# Antibody side chains at a helical site on apoptosis inhibitor 5

The target is apoptosis inhibitor 5 from Pentapetalae, possibly just one domain of it. The site spans helices and adjoining loops, and the binder is an antibody Fv.

Target sequence: MAETSDDSPDVEKLYEYGERLNDAKDKFQHASDYEAILKATEEGSVKVKQLAAQLVPKFFKYFPTLSDRALNRHLELCEDDELGVRVQAIRGLPLLCKENPEHLPRIVDALGLLLLPAGETVERDAVHKALMTLLRRDIKSEFFCDG

Starting design: VH: QVQLVQSGAEVKKPGASVKVSCKASGYTYALKMISWVRQAPGQGLEWMGVIIGSGITNYAQKLQGRVTMTTDTSTSTAYMELRSLRSDDTAVYYCARTGYLKMGVWGQGTTVTVSS VL: DIQMTQSPSSLSASVGDRVTITCRASEDVSVYLSWYQQKPGKAPKLLIYAINELETGVPSRFSGSGSGTDFTLTISSLQPEDFATYYCQQLRLPITFGQGTKLEIK

In silico complex, binder last:
Amino acid sequence: MAETSDDSPDVEKLYEYGERLNDAKDKFQHASDYEAILKATEEGSVKVKQLAAQLVPKFFKYFPTLSDRALNRHLELCEDDELGVRVQAIRGLPLLCKENPEHLPRIVDALGLLLLPAGETVERDAVHKALMTLLRRDIKSEFFCDG
Amino acid sequence: QVQLVQSGAEVKKPGASVKVSCKASGYTYALKMISWVRQAPGQGLEWMGVIIGSGITNYAQKLQGRVTMTTDTSTSTAYMELRSLRSDDTAVYYCARTGYLKMGVWGQGTTVTVSS
Amino acid sequence: DIQMTQSPSSLSASVGDRVTITCRASEDVSVYLSWYQQKPGKAPKLLIYAINELETGVPSRFSGSGSGTDFTLTISSLQPEDFATYYCQQLRLPITFGQGTKLEIK
């Protein structure tokens, strides 16, 4: 009761949305759960936003009609006041353009802006790792021999 | 809860300089990207420039050579200095936290009056 | 520089009216389009960003739409507190604002 119930009801709801999405055979039919996750990025506690920062990119590819909203919501988490939220969100950025490269320019632009400010070492490391993930992916898909 | 608090009103003569401060409430991250926007009496909003926390600046072309924007992370304060003041620099000057998608947090404004 | 042109420059409307304000960019601004409300003596208040995202705490009667170069702010049922000047803004560098639309209550 107490340890698992110490999470707020909002965090428990987010776990439920994530579990339904994980278990769903046809995830497209659960767009309302994904929309609820996106809503949680706006108003949630630190714990809620950290969990949402994992769930948004995890299920992003299944909801192309929500991709613009999802990308906007996730990019805002990258600028959250809480370091833990920002780092979690930055780590998820490569997933937002994995299946759909049309989002790559916005992701690269955001990563570039995140490298410019003086910031926490763990945040800079997360940005650098996300960029390297994208570069390795691009090299493999285009067979760049000098890379 | 996050606020930008600006320095008080200034009265200056033509040819002088003014330096307006913008202090973030308890957050050095709030200075990551700060724009300055001014508004002359009865007129619209005019963007003056942006400073990114690393010290990189981008100034409006109209103000190149007359404006300098800086930050001091130890005091969580951004500064905008405008030199060689003219009467048409009379305006309210705002600082605003700028993000990738929005400028959501604004200072209260600083009135600068330039008169002979 | 990307020029932002608002229409109309001013309008009068009654409480309960649907009001639309348009904004045209001289070139494509992608999703980087915002709308602000400003009351006399106050800083601008963000209403809408990324074309159609409602800022936290802003009443749902405000909405944004458009794409590319043509954008619209809509107030679905005008309230007395909506008397203000409204600005569109694009967020690509250099940042530019529309000239403003003054909304007066009849």

The site includes acidic E76, E79, D81 and D109, basic R69 and R73, and leucines L113 to L116. Binder residues carry H: (heavy) or L: (light), target residues have no prefix, and numbering is sequential along each chain. Every structure and binding outcome here is a prediction, with no experiment behind it.

## CDR-H3 and the surrounding loops

Problem: H:T98 has no steady target contact, and H:L101 rests against N72. H:T98V with H:L101H: keep or toss?

Solution: Toss; predicted binding worsens. H:V98 stays uninvolved, while H:H101 keeps the N72 contact and hydrogen-bonds to E76. L:Y32 gains a bond to D109, but those from L:Y49 to E76 and H:S54 to the L116 backbone disappear. Histidine may simply displace an existing partner of E76.

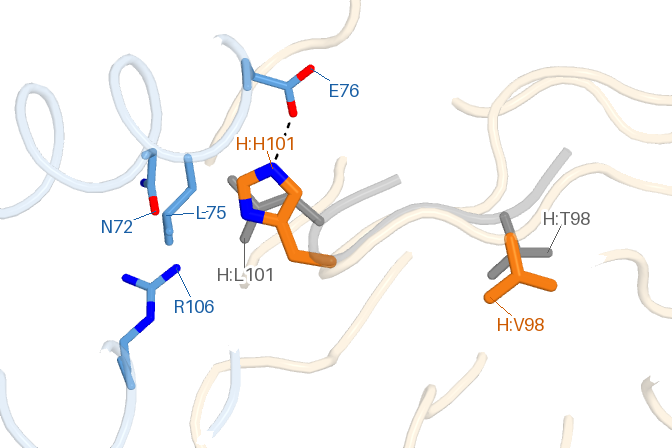
H:L101H and H:T98V near N72 and E76, with old side chains gray, new ones orange and target residues blue. In every panel, a dashed line is a polar contact in that particular model; a bond that most other predictions lack is treated as absent in the text.

Problem: H:G99 only grazes E79, and H:L101 lies against N72. Tighter or looser binding after H:G99F and H:L101S?

Solution: Much looser, by prediction. No reliable bound arrangement emerges, so contacts cannot explain it. Adding a nonpolar ring beside a carboxylate or removing leucine's bulk could each cost something.

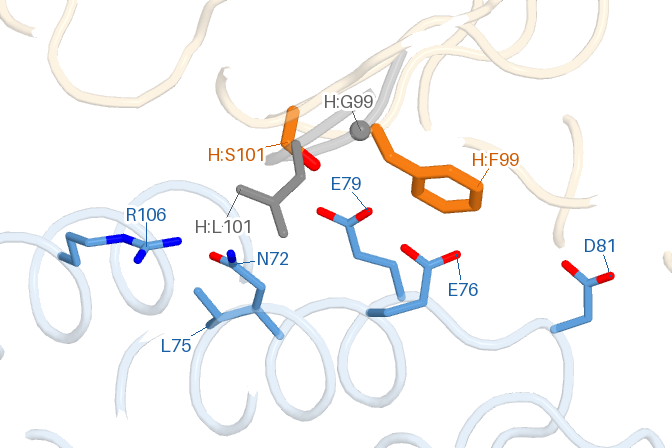
H:L101S and H:G99F with N72, E76 and E79.

Problem: H:A30 has no steady contact, H:M33 leans on L113, and H:K102 forms a salt bridge with E76. Does the H:A30S, H:M33R, H:K102L variant bind less well than the running best?

Solution: Yes, less well in the model. H:S30 adds no contact, H:R33 pairs with E79, H:L102 hardly reaches E76, and H:S54 loses its backbone bond. Giving up lysine's charge is a plausible cost, though it is not isolated.

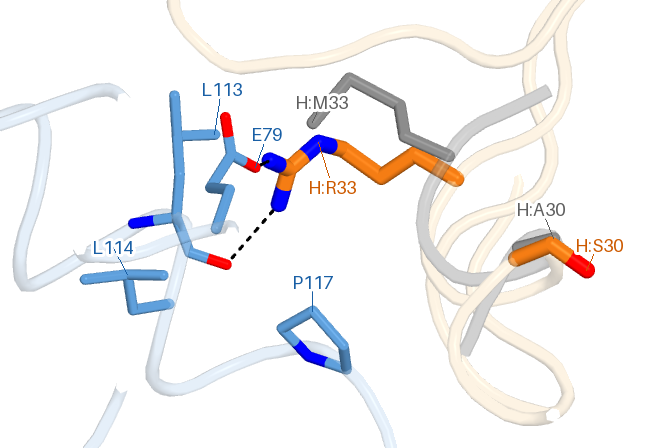
H:M33R and H:A30S with E79 and L113.

Problem: H:I56 brushes L116, H:L101 contacts N72, and L:Y32 skims R106 and D109. H:I56L, H:L101D and L:Y32F: keep or toss?

Solution: Toss; expected binding falls sharply, and the model cannot place the antibody reliably. Aspartate near E76 might be repelled, but any of the mutations could contribute.

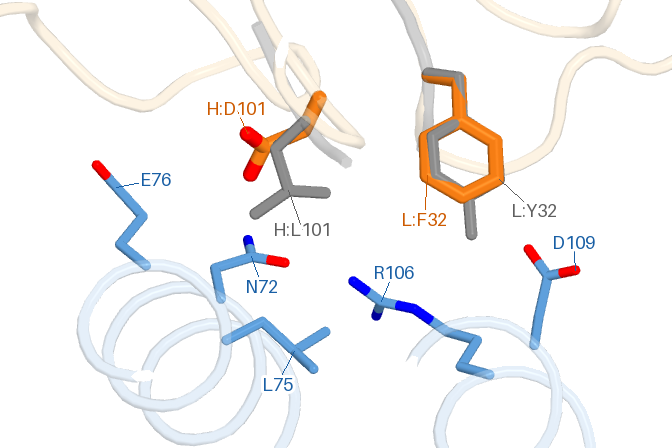
H:L101D and L:Y32F, laid onto the earlier design's pose, with N72, E76 and D109.

Problem: H:G53 lightly touches P117 and A118, and H:T98 has no steady partner. L:E53 hydrogen-bonds to N72 and pairs with R73. Tighter or looser after H:G53L, H:T98R and L:E53W?

Solution: Far looser, as computed, again without a trustworthy complex. All three add bulk and tryptophan cannot form a salt bridge, but the cause stays unresolved.

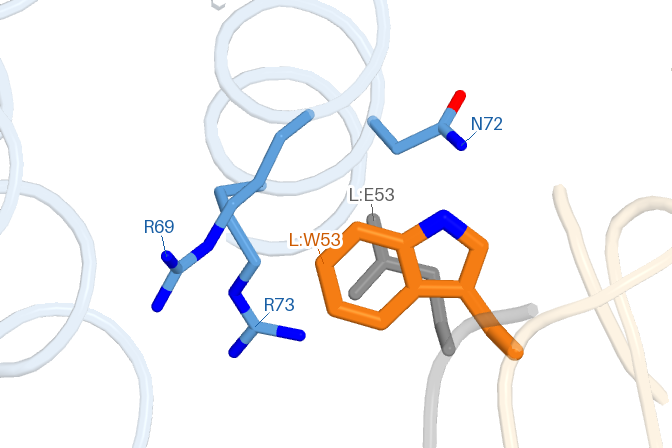
L:E53W with R69, N72 and R73.

## CDR-H2 and the L116 loop

Problem: H:I52 sits against L116 and P117. Does the H:I52R variant bind less well than the running best?

Solution: No, it is predicted to bind about as well. Arginine only grazes L113, while H:Y100 gains a hydrogen bond to D109, perhaps offsetting the lost packing. The starting design stays.

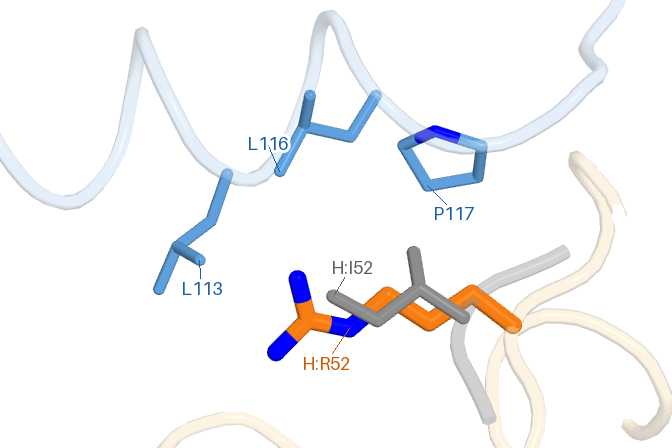
H:I52R with L113, L116 and P117.

Problem: H:I52 still contacts L116 and P117, and H:G55 has no steady partner. H:I52R together with H:G55D: keep or toss?

Solution: Keep; predicted binding improves, making this the running best. H:R52 and H:I56 both settle against L116, and H:S54 loses its backbone bond. Since arginine alone changes little, H:G55D appears to help in its company. The aspartate has no steady target contact, so it may act through loop shape.

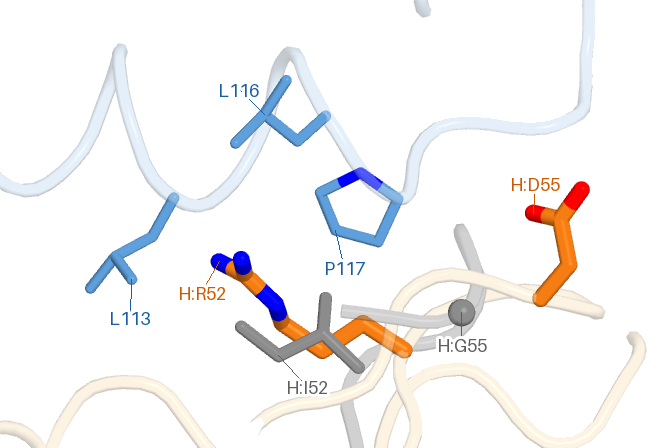
H:I52R and H:G55D with L113, L116 and P117.

## The light-chain edge

Problem: L:Y32 makes only glancing contact with R106 and D109. Tighter or looser after L:Y32R?

Solution: Tighter in the prediction, so it carries forward. L:R32 forms a salt bridge with D109, and its long, positive side chain probably suits that carboxylate better than tyrosine does. Elsewhere, H:Y100 bonds to D109 and H:K32 takes over from H:I56 at L116, while L:Y49 loses its bond to E76.

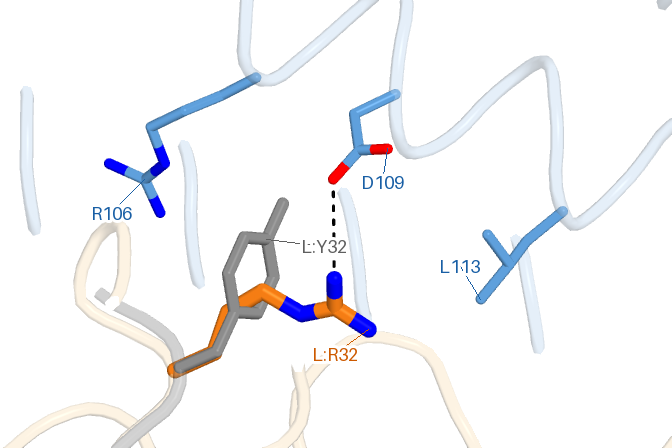
L:Y32R with R106, D109 and L113.

Problem: L:E53 touches N72 and hydrogen-bonds to it. Does the L:E53I variant bind less well than the running best?

Solution: Yes, modelled binding is weaker. Isoleucine touches N72 but cannot hydrogen-bond through its side chain. L:Y49 regains its bond to E76, yet H:K102 loses E76 and H:L101 loses L75. This polar spot, near R69 and R73, seems to prefer glutamate.

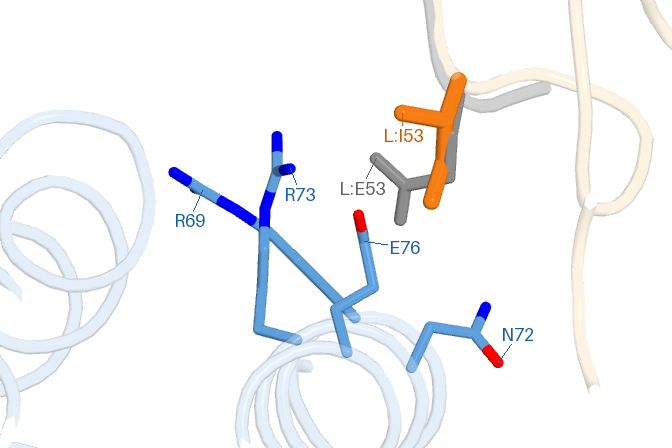
L:E53I with R69, N72 and R73.

## Around L113 and E79

Problem: H:M33 rests on L113. H:M33R alone: keep or toss?

Solution: Either; predicted binding hardly moves, and methionine stays. Arginine also rests on L113, this time without an E79 salt bridge. Its hydrocarbon stem may stand in for methionine.

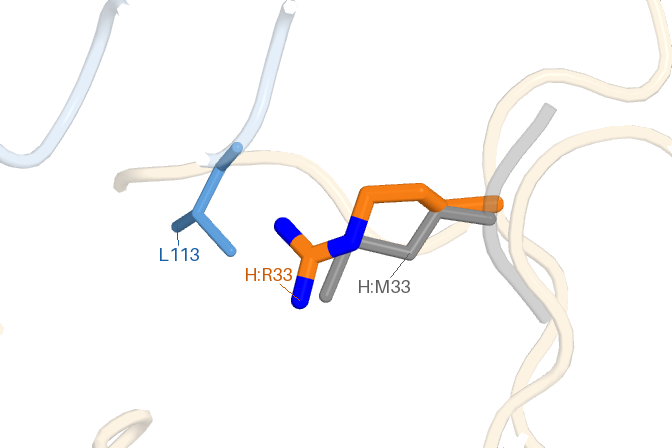
H:M33R beside L113.

Problem: H:K32 contacts L116 and pairs with E123. H:R52 now lies against L113 and hydrogen-bonds to the L113 and L115 backbone. Tighter or looser after H:K32Y and H:R52L?

Solution: Much looser, the model says. H:Y32 bonds to the L114 backbone and touches P117, while H:L52 only skims L113 and P117. The new contacts apparently cannot replace both the salt bridge and arginine's backbone bonds.

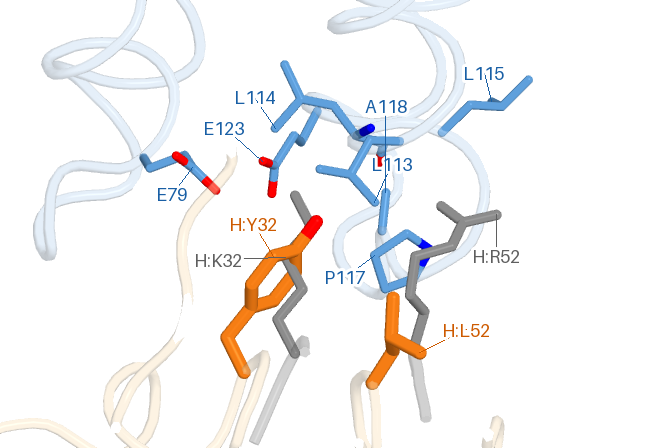
H:K32Y and H:R52L with L113, L114, L115, P117 and E123.

Problem: H:R97 pairs with D81, and H:G99 grazes E79. H:Y100 touches L75, D109, A110 and L113, bonding to D109 and, through its backbone, to E79. Does the H:R97L, H:G99H, H:Y100I variant bind less well than the running best?

Solution: No, it is predicted to bind better, and all three mutations carry forward. H:L97 has no steady contact, but H:H99 meets E79. H:I100 keeps the backbone bond and nestles against E79, A110, L113 and L114. L:Y49 bonds to E76 again, while H:M33 leaves L113. A compact hydrophobic side chain may suit this patch, though no single mutation can take the credit.

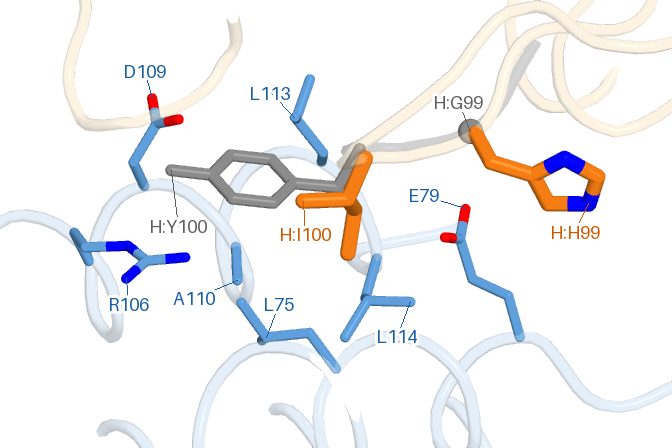
H:Y100I and H:G99H with E79, A110, L113 and L114.

Problem: H:R52 touches L113 and hydrogen-bonds to the G112 and L113 backbone. L:Y49 lies against E76 and bonds to it. H:R52L with L:Y49F: keep or toss?

Solution: Toss; computed binding drops steeply. H:L52 shifts to L116 and P117, H:K32 loses L116, and L:F49 merely brushes R73. Neither new side chain can donate a hydrogen bond, which likely outweighs the packing gained elsewhere. Both variants with H:R52L fare badly, but each carries another mutation.

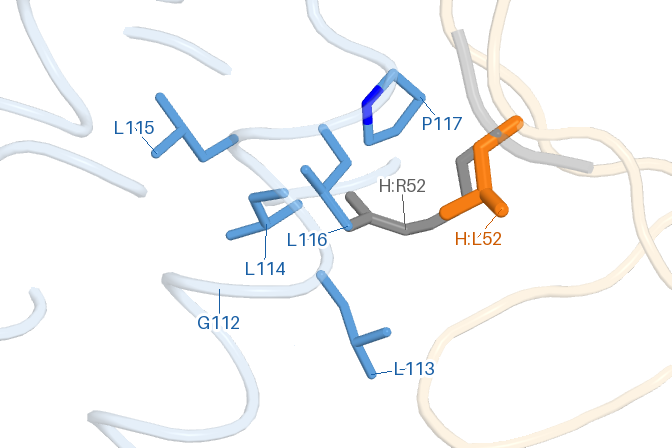
H:R52L with G112, L113, L116 and P117.

## The flanks at R86 and D109

Problem: H:Y29 just reaches R86, and L:L93 just reaches L113. Tighter or looser after H:Y29R and L:L93I?

Solution: Neither, really, by prediction, so the running best stays. L:I93 remains marginal. H:R29 touches D81 and R86, bringing positive charges together, while H:K32 is no longer close to R86. The H:K32–E123 and H:K102–E76 salt bridges vanish, and the contacts do not explain why this costs so little.

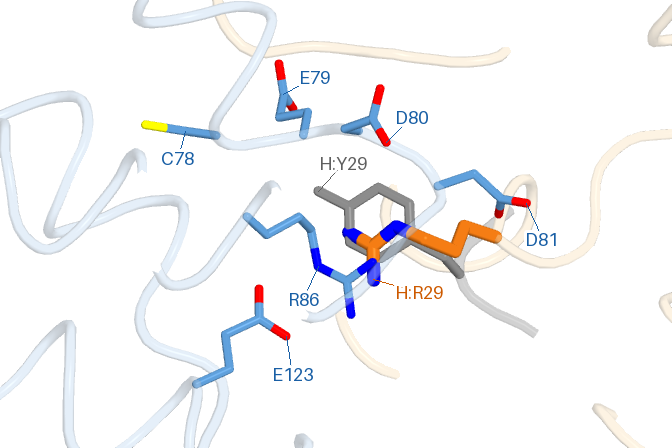
H:Y29R with D81 and R86.

Problem: L:R32 forms a salt bridge with D109. Does the L:R32G variant bind less well than the running best?

Solution: Yes, far less well in the prediction. Glycine makes no steady contact, H:I100 loses L113, and H:K102 loses its bridge to E76. Arginine outperforms both tyrosine and glycine here, suggesting that its pairing with D109 steadies the wider interface.

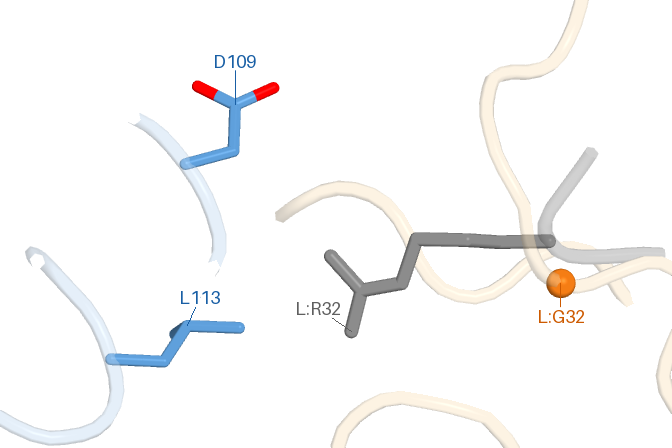
L:R32G with D109 and L113.

## The whole interface

The best design carries H:I52R, H:G55D, H:R97L, H:G99H, H:Y100I and L:Y32R. Its interface is modelled with confidence, and its predicted binding is far better than that of the starting design.

Final design: VH: QVQLVQSGAEVKKPGASVKVSCKASGYTYALKMISWVRQAPGQGLEWMGVIRGSDITNYAQKLQGRVTMTTDTSTSTAYMELRSLRSDDTAVYYCALTHILKMGVWGQGTTVTVSS VL: DIQMTQSPSSLSASVGDRVTITCRASEDVSVRLSWYQQKPGKAPKLLIYAINELETGVPSRFSGSGSGTDFTLTISSLQPEDFATYYCQQLRLPITFGQGTKLEIK

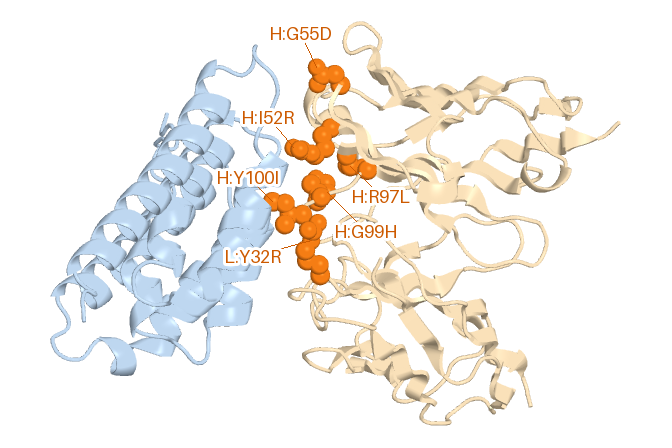
The final complex, with the target pale blue, the binder pale orange and side chains that differ from the start as orange spheres.

The predictions most clearly favor arginine at L:32, facing D109, and glutamate over isoleucine at L:53, by N72 and R69. They also favor H:R52, reaching the G112 and L113 backbone, in combination with H:D55. In CDR-H3, they favor hydrophobic H:I100 against A110, L113 and L114, together with H:H99 beside E79 and H:L97 in place of the D81 salt bridge.

With less certainty, they support leucine at H:101 against N72 and L75, lysine at H:32 for E123, and H:K102 and L:Y49 as partners for E76. They discourage polar replacements at H:101, though these are only tested alongside other mutations, and stripping charge or hydrogen bonding from the positions that ring the hydrophobic patch.